The binder in this study covers a patch of strands and neighbouring loops, mixing charged and nonpolar side chains, on a cupin 2 conserved barrel domain-containing protein from Alcanivorax.

Target sequence: MALNVTGCSTASHAQHKSAHVTSPDQYRVLLENDQVLVLEMVLEPGESDRPHDHRDETVYFQKGGSLRITLPGGDAMDVTVPDGHVMWHKAWSHQVTNTGSEPVMAIIVEEKP

The binder is a nanobody (VHH), and its starting sequence is: QVQLQESGGGLVQPGGSLRLSCAASGDILIFRKQGWYRQSPGKQRELVATISSSGSTKHVYSVKGRFTISRENAKNAWYLQMNSLKPEDTGVYYCHARDRSLRSSWGQGTQVTVSS

Predicted structure:
């Protein structure tokens, strides 16, 4: 009896799930090369993306607003950012909801290893 | 610049039905998805339902089983059939569409009021 584990691996290690793959309605690729992935994000009022992973990222908010960021395990935080805000965050996973009344728009630059 | 206009809102008693229509001024095949949002008094605008270019639909939990989004590409229109309406469904309903460059088009809104 031969056990075939190809494609049926029991490895529990989470795979990297990029925002533009899991949430193509909210994210699109602007540029990708060996060094960076650059995404555009748009969340309309009340809109949510799906859980996704970021590598180390710089985020420029073309249009700021109020967001609810939900982490793995369900903890959530509310943030408000002004137009033009720039942030950096080490690689993490989350889901984002626009809790404000205006669109939130951002450019995200993810650094590749 | 495709413009969107809602119609079909109005006053209805609890348990009643309404059918909202969104008419687009141009070809809706440019859109990646269409949807409906609503804004209740004192609350933020929220998603109600979406329909993708392939025809897949999603409805938020609070309306699942009661509301149905549909689309007629030949008429450049999409719809929200609202059944078993409740007072908490009261609000301004907006049609929405997003193109492949993530640009949004919004209607002006139509009032839905569910009251005895």
């Amino acid at each position: 009896m031969a056990l075939n584990v190809t494609g049926c691996s029991t490895a529990s290690h989470a795979q990297h799930k990029s925002a533009h793959v899991t949430s193509p309605d909210q994210y699109r690729v602007l540029l990708e090369n060996d060094q960076v992935l650059v995404l555009e994000m748009v969340l309309e009022p009340g809109e949510s993306d799906r859980p996704h992973d970021h590598r180390d990222e710089t985020v420029y908010f073309q249009k700021g607003g109020s967001l609810r960021i939900t982490l793995p395990g369900g903890d959530a935080m509310d943030v408000t950012v002004p137009d033009g805000h720039v942030m950096w965050h080490k690689a993490w996973s989350h889901q984002v909801t626009n809790t404000g009344s205006e669109p939130v728009m951002a450019i995200i630059v993810e650094e590749k290893p | 610049q495709v413009q969107l206009q809602e119609s079909g809102g109005g006053l209805v008693q609890p348990g009643g039905s309404l059918r909202l229509s969104c008419a687009a001024s141009g070809d809706i095949l440019i859109f990646r998805k269409q949807g409906w949002y609503r804004q209740s008094p004192g609350k933020q605008r929220e998603l109600v339902a979406t329909i993708s270019s392939s025809g897949s639909t999603k409805h938020v939990y609070s309306v699942k089983g009661r509301f149905t989004i549909s689309r007629e590409n030949a008429k450049n229109a999409w719809y929200l059939q609202m059944n078993s309406l409740k007072p908490e469904d009261t609000g301004v309903y907006y049609c929405h569409a997003r193109d492949r460059s993530l640009r949004s088009s919004w209607g002006q809104g139509t009032q839905v009021t569910v009251s005895s």

Every structure and binding outcome here comes from computation, with nothing measured. Residues are numbered sequentially along each chain, without an antibody numbering scheme. Each step tests a mutation on the reference, the best design up to that point.

## Step 1: R103K

Binder Arg103 lies in CDR3. The starting design cannot be placed reliably on the target, so its contacts are unknown. Would R103K be predicted to mature affinity?

No, predicted affinity erodes. Lysine keeps the positive charge but offers fewer hydrogen-bonding options. The variant's placement is also uncertain, so no contact explains the loss.

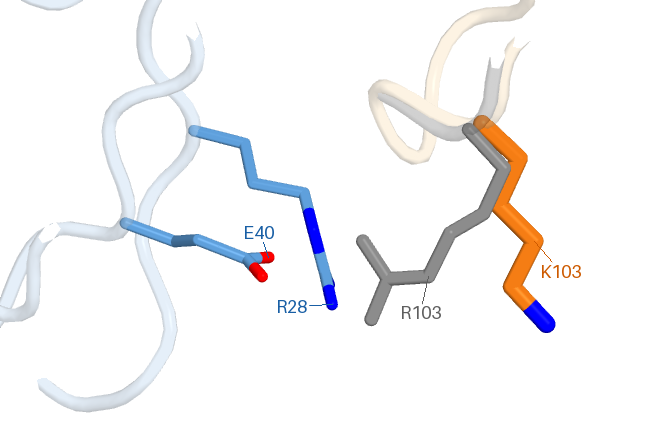
R103K near target Arg28 and Glu40, with the old side chain gray, the new one orange and target residues blue. Here and below, any dashes link polar atoms that lie close in one sampled model; the discussion ignores those that don't recur across predictions.

## Step 2: R98N

Binder Arg98, also in CDR3, likewise has no contacts that can be trusted. As a quick check on R98N, is the prediction a gain, a loss or a wash?

A loss. Asparagine gives up both reach and charge, but with neither design settling on the target, the cause stays open.

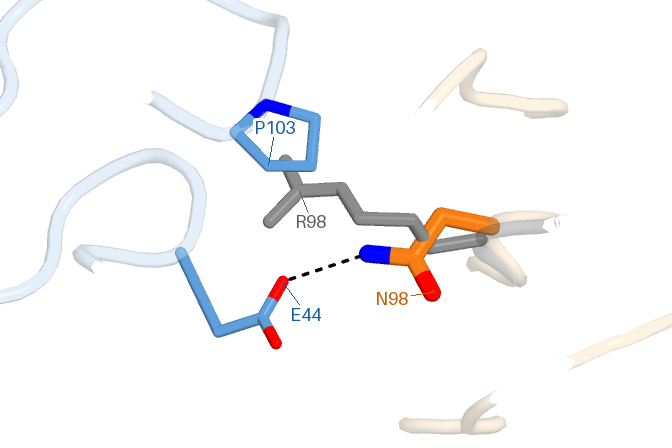
R98N with target Glu44 and Pro103, the old binder laid onto the new pose.

## Step 3: S54D

Binder Ser54 sits in CDR2, its partners still undefined. In what direction, if any, would S54D move predicted binding?

Upward, and this variant becomes the reference. The binder now has a readable interface, although Asp54 itself holds no lasting contact. Its negative charge may help orient the binder, but the contacts do not establish that.

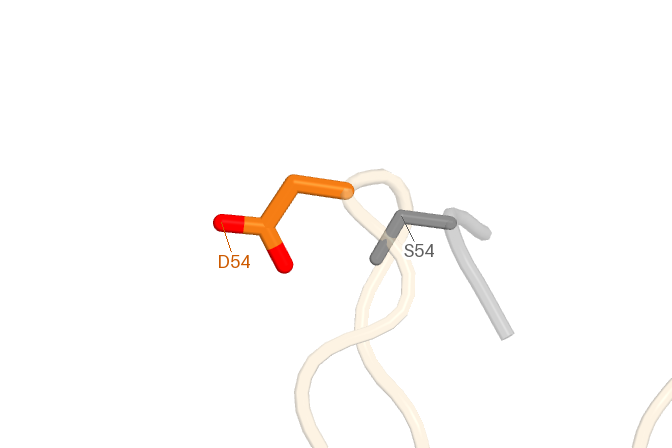
S54D, with no target residue close enough to be drawn.

## Step 4: K33Y

In CDR1, binder Lys33 rests against target Asp25 and forms a salt bridge with target Glu47. Does modelled binding survive K33Y intact?

No, it weakens, and the binder's placement becomes uncertain. A rigid aromatic ring may fit poorly where a flexible chain lay between the target's loops.

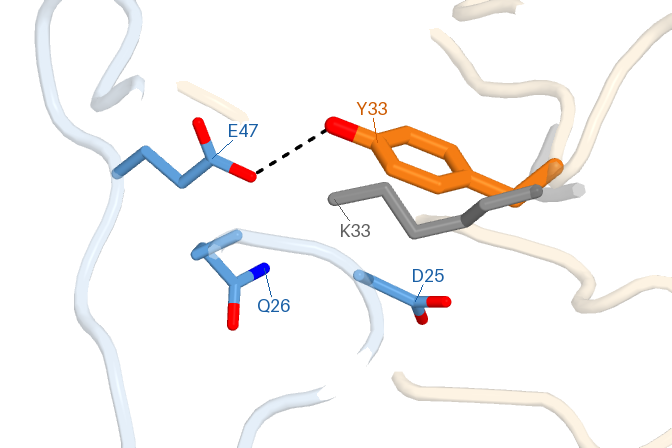
K33Y beside target Asp25, Gln26 and Glu47.

## Step 5: R98L

Binder Arg98 now hydrogen-bonds to the backbone of target Asp25, lies against Val42 and forms salt bridges with Glu44 and Glu47. Would R98L count as affinity-maturing in the model?

No, predicted affinity erodes sharply, and no dependable pose remains. Leucine could supply nonpolar contact, but neither the hydrogen bond nor the charge pairing that probably anchors CDR3 to this acidic patch.

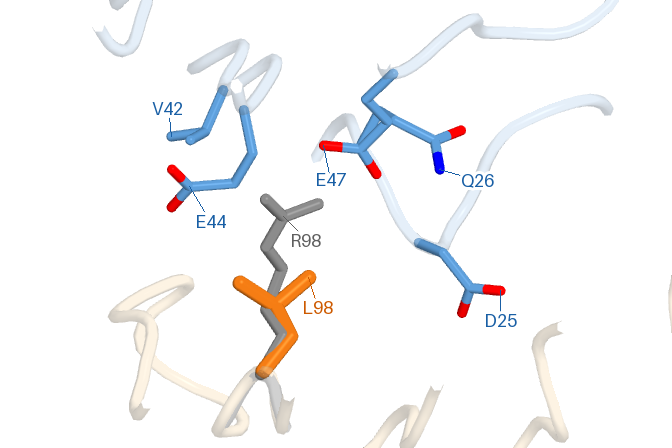
R98L with target Asp25, Gln26, Val42, Glu44 and Glu47, the variant laid onto the earlier design's pose.

## Step 6: S101Q

Binder Ser101, in CDR3, only grazes target Arg28 and Glu40. Is S101Q a predicted gain, loss or wash?

A wash, so the reference stands. Glutamine skims the same residues. Binder Arg103 loses its salt bridge with target Glu40 but also escapes the like charge of Arg28, changes that may offset each other.

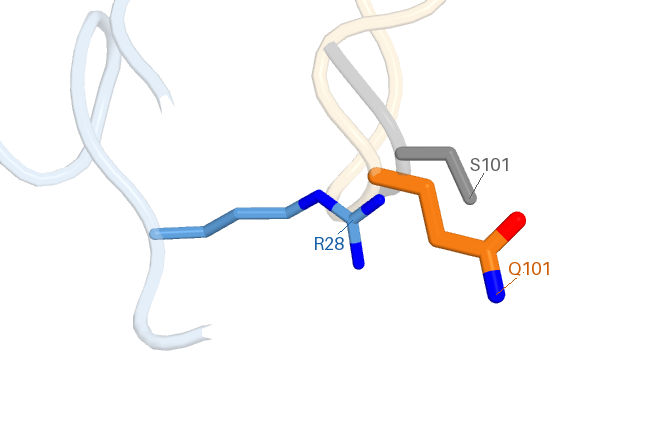
S101Q next to target Arg28.

## Step 7: L102Y

Binder Leu102, in CDR3, nestles against target Gln26, Tyr27, Arg28, Glu40, Met41 and Val42. Which way, if at all, would L102Y shift computed binding?

Steeply downward, and the binder can no longer be placed with confidence. Leucine appears to fill a snug spot on the strands, where a ring tipped with a polar hydroxyl may be hard to accommodate.

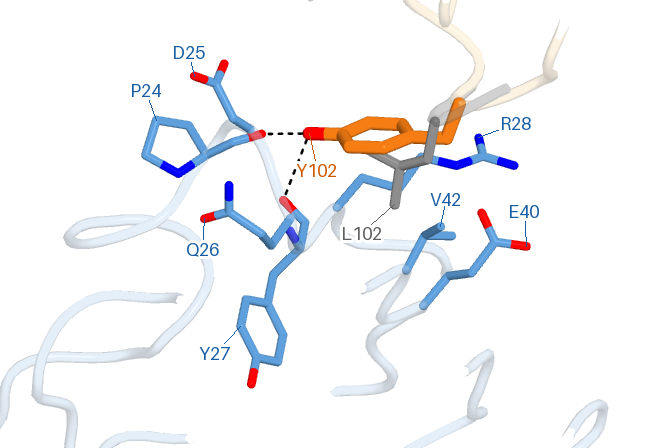
L102Y among target Pro24, Asp25, Gln26, Tyr27, Arg28, Glu40 and Val42.

## Step 8: L102F

Binder Leu102 still occupies that spot, reaching from target Gln26 across to Val42. Does predicted binding come through L102F intact?

No, it weakens. Phenylalanine keeps most of leucine's partners but misses target Met41. Binder Arg98 gains packing against target Glu44, while binder Arg32 leaves target Pro24 and binder Arg103 loses its salt bridge with Glu40. The ring seems to fit here, but only with adjustments around it.

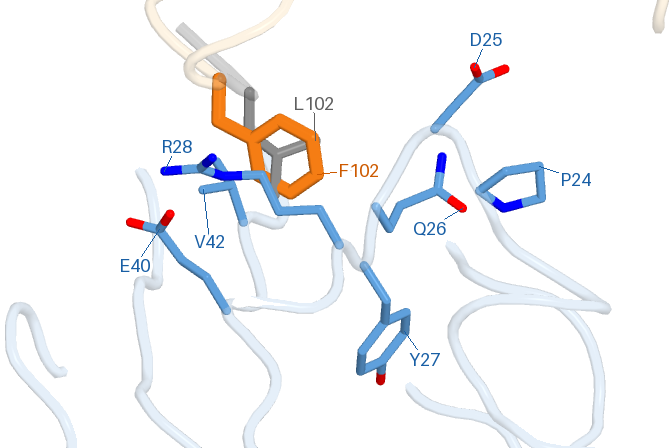
L102F among target Pro24, Asp25, Gln26, Tyr27, Arg28, Glu40 and Val42.

## Step 9: R100Q

Binder Arg100, in CDR3, just brushes target Arg28. Would R100Q be expected to mature affinity?

No, predicted affinity stays flat, and the reference is unchanged. Glutamine makes the same faint contact. Removing a positive charge near another arginine might seem useful, but the two are probably too loosely associated for it to matter.

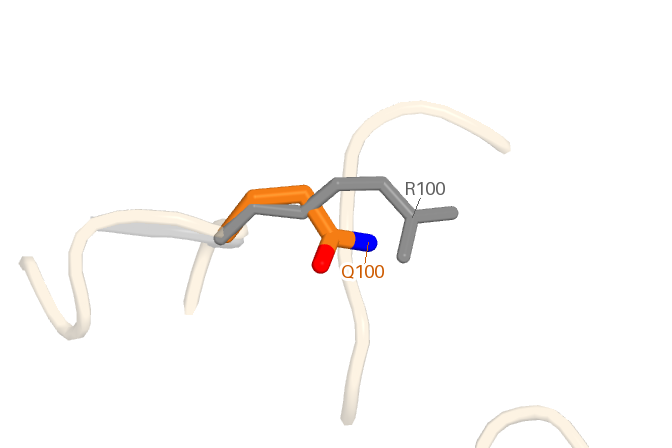
R100Q, with no target residue near enough to be shown.

## Step 10: R98Y

Binder Arg98 ties together the target's Asp25 backbone, Val42, Glu44 and Glu47. Does the model make R98Y a gain, a loss or a wash?

A loss. The binder adopts a different pose, with Tyr98 hydrogen-bonding to target Glu44 and leaning on Glu44 and Pro103. Asparagine, leucine and tyrosine have all fallen short here, which suggests a need for arginine's reach combined with its charge.

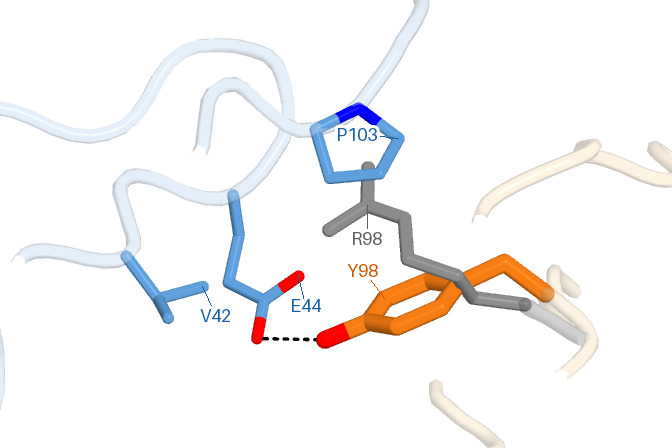
R98Y with target Val42, Glu44 and Pro103, the old binder laid onto the new pose.

## Step 11: R100T

Binder Arg100 still has only its glancing contact with target Arg28. In what direction, if any, would R100T move modelled binding?

Strongly upward, and the mutation joins S54D in the reference. Thr100 hardly meets Arg28 either. The contacts change elsewhere: binder Ser53 gains backbone and side-chain hydrogen bonds to target Asp25, while binder Arg32 leaves Pro24.

Since glutamine made no difference, charge removal alone is an unlikely explanation. The short, branched threonine may shape CDR3 so that the whole binder sits better.

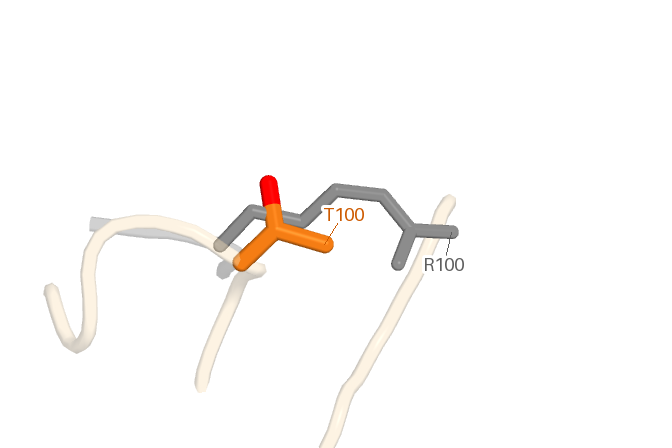
R100T, with no target residue within drawing distance.

## Step 12: S52F

Binder Ser52, in CDR2, hydrogen-bonds to target Asp25. Does computed binding survive S52F intact?

No, it weakens greatly. Phe52 lies against Asp25, but binder Ser53 loses its hydrogen bonds to that residue, and binder Asp54 loses a salt bridge it has by now formed with target Arg50. Binder Lys58 approaches the like-charged Arg50, and binder Gln44 gains a hydrogen bond to the backbone of target Thr99. In this reference, the ring appears to push CDR2 out of register.

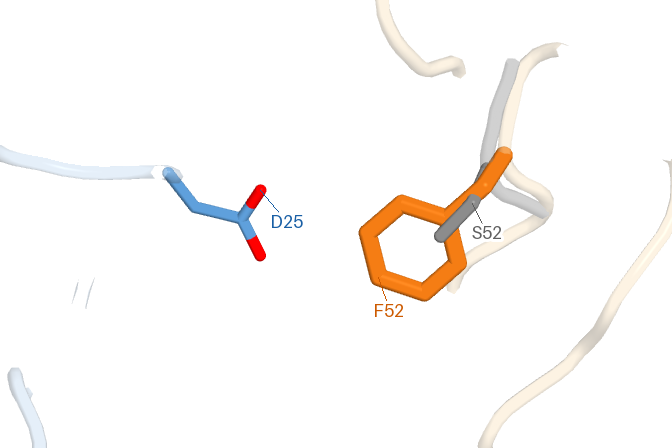
S52F with target Asp25, the old binder laid onto the new pose.

## Step 13: K33L

Binder Lys33 lies against target Asp25 and Glu47, making a salt bridge with the latter. Would K33L be an affinity-maturing change by prediction?

Yes, it matures predicted affinity and is carried forward. Leu33 keeps the contact with Asp25 and gives up Glu47, so the salt bridge is dispensable. A medium-sized aliphatic side chain may fit better than lysine or tyrosine, without the cost of stripping water from a charge.

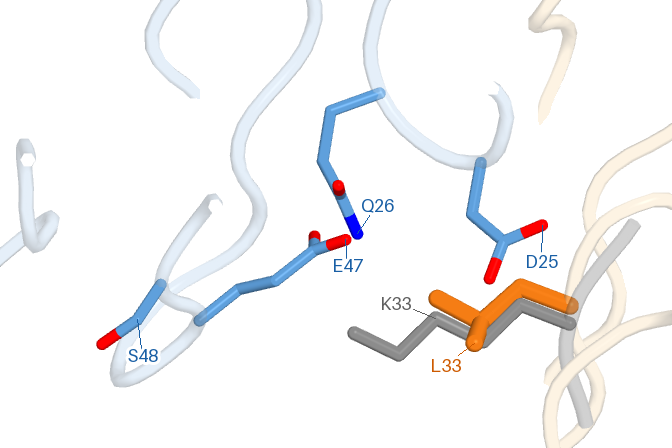
K33L beside target Asp25, Gln26, Glu47 and Ser48.

## Step 14: S101Y

Binder Ser101 now makes a backbone hydrogen bond to target Arg28. What is the prediction for S101Y: gain, loss or wash?

A wash, and the mutation is not kept. Tyr101 trades the hydrogen bond for packing against Arg28, and binder Arg103 no longer sits near that like charge. Aromatic rings pair well with arginine, but here the exchange seems about even.

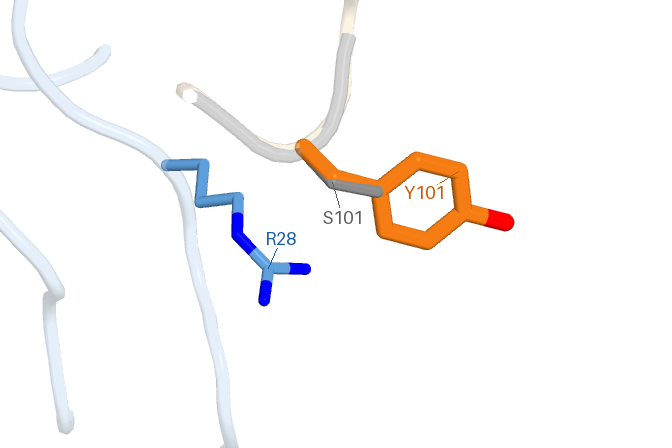
S101Y next to target Arg28.

## Step 15: S101A

The reference retains binder Ser101 and its backbone link to target Arg28. Which way, if any, would S101A move predicted binding?

Neither way; it stays put, as does the reference. Alanine preserves the backbone hydrogen bond, and binder Arg103 again moves clear of Arg28. With glutamine, tyrosine and alanine all tolerated, this side chain probably contributes little.

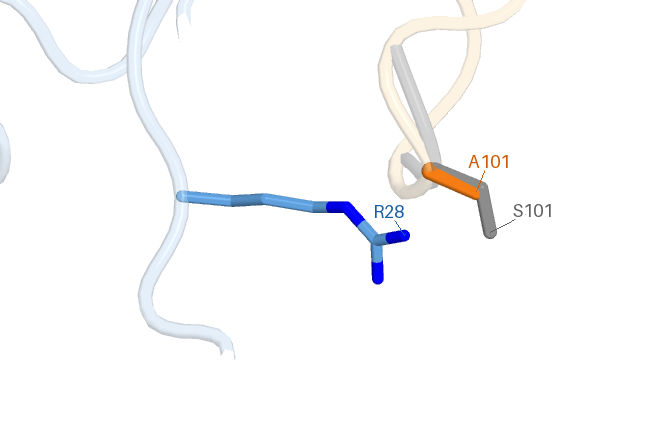
S101A next to target Arg28.

## Step 16: L102F

In a reference that has gained Thr100 and Leu33 since step 8, binder Leu102 still touches target Gln26, Tyr27, Arg28, Glu40, Met41 and Val42. Does modelled binding survive L102F here?

Yes, about intact, though leucine stays in the reference. Phenylalanine again misses Met41. Binder Arg32 regains target Pro24, and binder Arg103 avoids Arg28, but hydrogen bonds from binder Gln44 to target Ser101 and from binder Ser53 to Asp25 disappear. This background seems to absorb the ring better, without profiting from it.

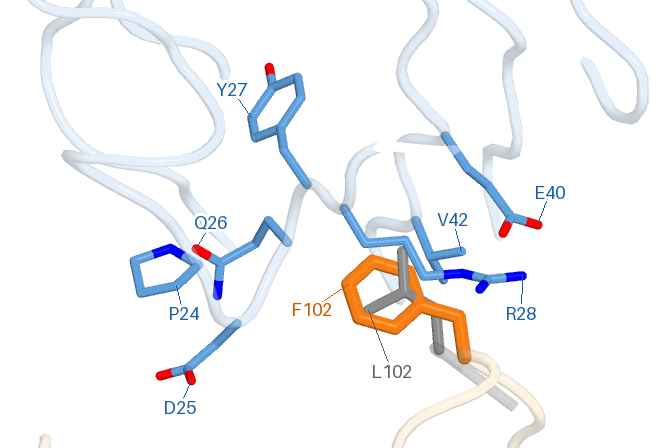
L102F on the newer reference, among target Pro24, Asp25, Gln26, Tyr27, Arg28, Glu40 and Val42.

## Step 17: S52F

Binder Ser52 still hydrogen-bonds to target Asp25, and the reference differs from that of step 12 only by K33L. Would S52F be expected to mature affinity in this setting?

Yes, predicted affinity rises, and the variant becomes the reference. Phe52 again lies against Asp25, but the neighbouring CDR2 bonds now hold. Framework residue Tyr37 gains a hydrogen bond to the backbone of target Pro45, while binder Gln44 loses its bond to target Ser101.

The same mutation thus has opposite effects depending on binder position 33. Leucine may leave room for the ring, or give it a nonpolar neighbour, where lysine does not.

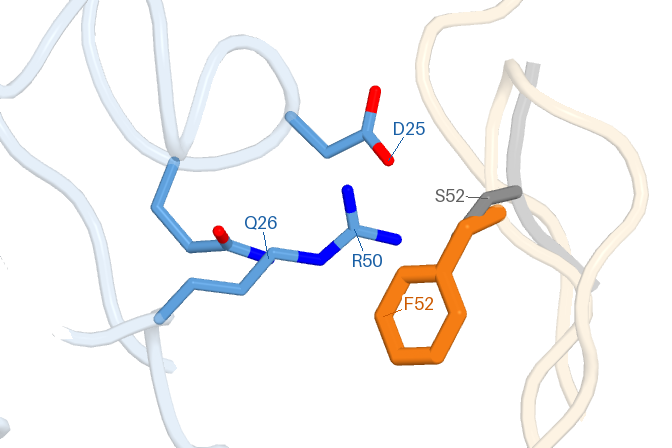
S52F with target Asp25, Gln26 and Arg50.

## Step 18: L33V

With Phe52 in place, binder Leu33 only lightly touches target Asp25, Gln26 and Glu47. Is L33V a computed gain, loss or wash?

A large loss, so leucine stays. Val33 does press against Asp25, but binder Arg32 loses its hydrogen bond to the backbone of target Pro24, and binder Trp106 comes away from target Glu44. Leucine's value may lie in supporting the surrounding loops, a role for which the shorter valine, branched close to the backbone, seems poorly shaped.

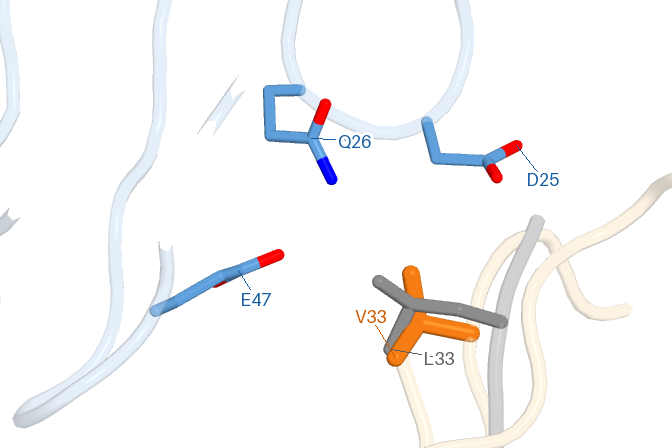
L33V beside target Asp25, Gln26 and Glu47.

## The resulting design

The best design is the one from step 17, carrying K33L+S52F+S54D+R100T. It is predicted to bind far better than the start, and its modelled interface is confident.

Final sequence: QVQLQESGGGLVQPGGSLRLSCAASGDILIFRLQGWYRQSPGKQRELVATIFSDGSTKHVYSVKGRFTISRENAKNAWYLQMNSLKPEDTGVYYCHARDTSLRSSWGQGTQVTVSS

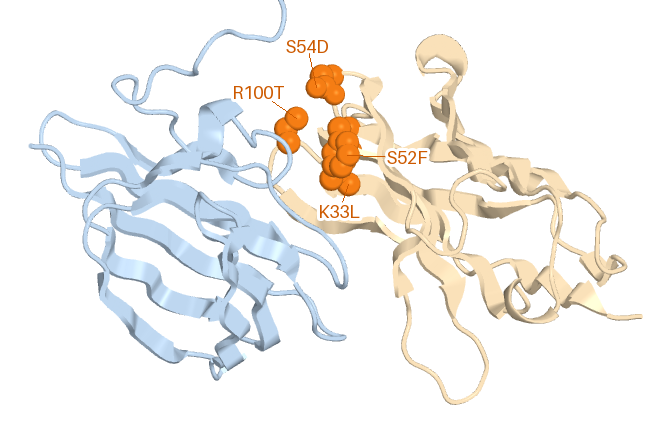
The whole final complex, with the target pale blue, the binder pale orange and the side chains that differ from the start as orange spheres.

## What does this target want from a binder?

The predictions favor an arginine at binder position 98, bonding to the backbone of target Asp25 and pairing with Glu47, and a leucine at 102 seated on the strands around Tyr27, Met41 and Val42. Target Asp25 is a hub, also met by binder Arg32, Phe52 and Ser53. Target Arg50 takes a salt bridge from binder Asp54 and a hydrogen bond from Ser56, while target Glu40 pairs with binder Arg103.

The framework extends the modelled interface: binder Tyr37 and Leu47 cover target Pro45 and Gly46, and binder Arg45 and Trp106 join CDR3's Ser104 around target Glu44. These contacts were not tested by mutation.

Positions with little direct contact matter too. The predictions favor threonine at binder position 100 and leucine at 33, with phenylalanine at 52 once that leucine is present. Position 101 accepts small and large side chains alike. They argue against uncharged replacements for Arg98, lysine at 103, tyrosine or valine at 33, and Phe52 combined with Lys33. At 102, tyrosine is predicted to be very costly and phenylalanine at best neutral.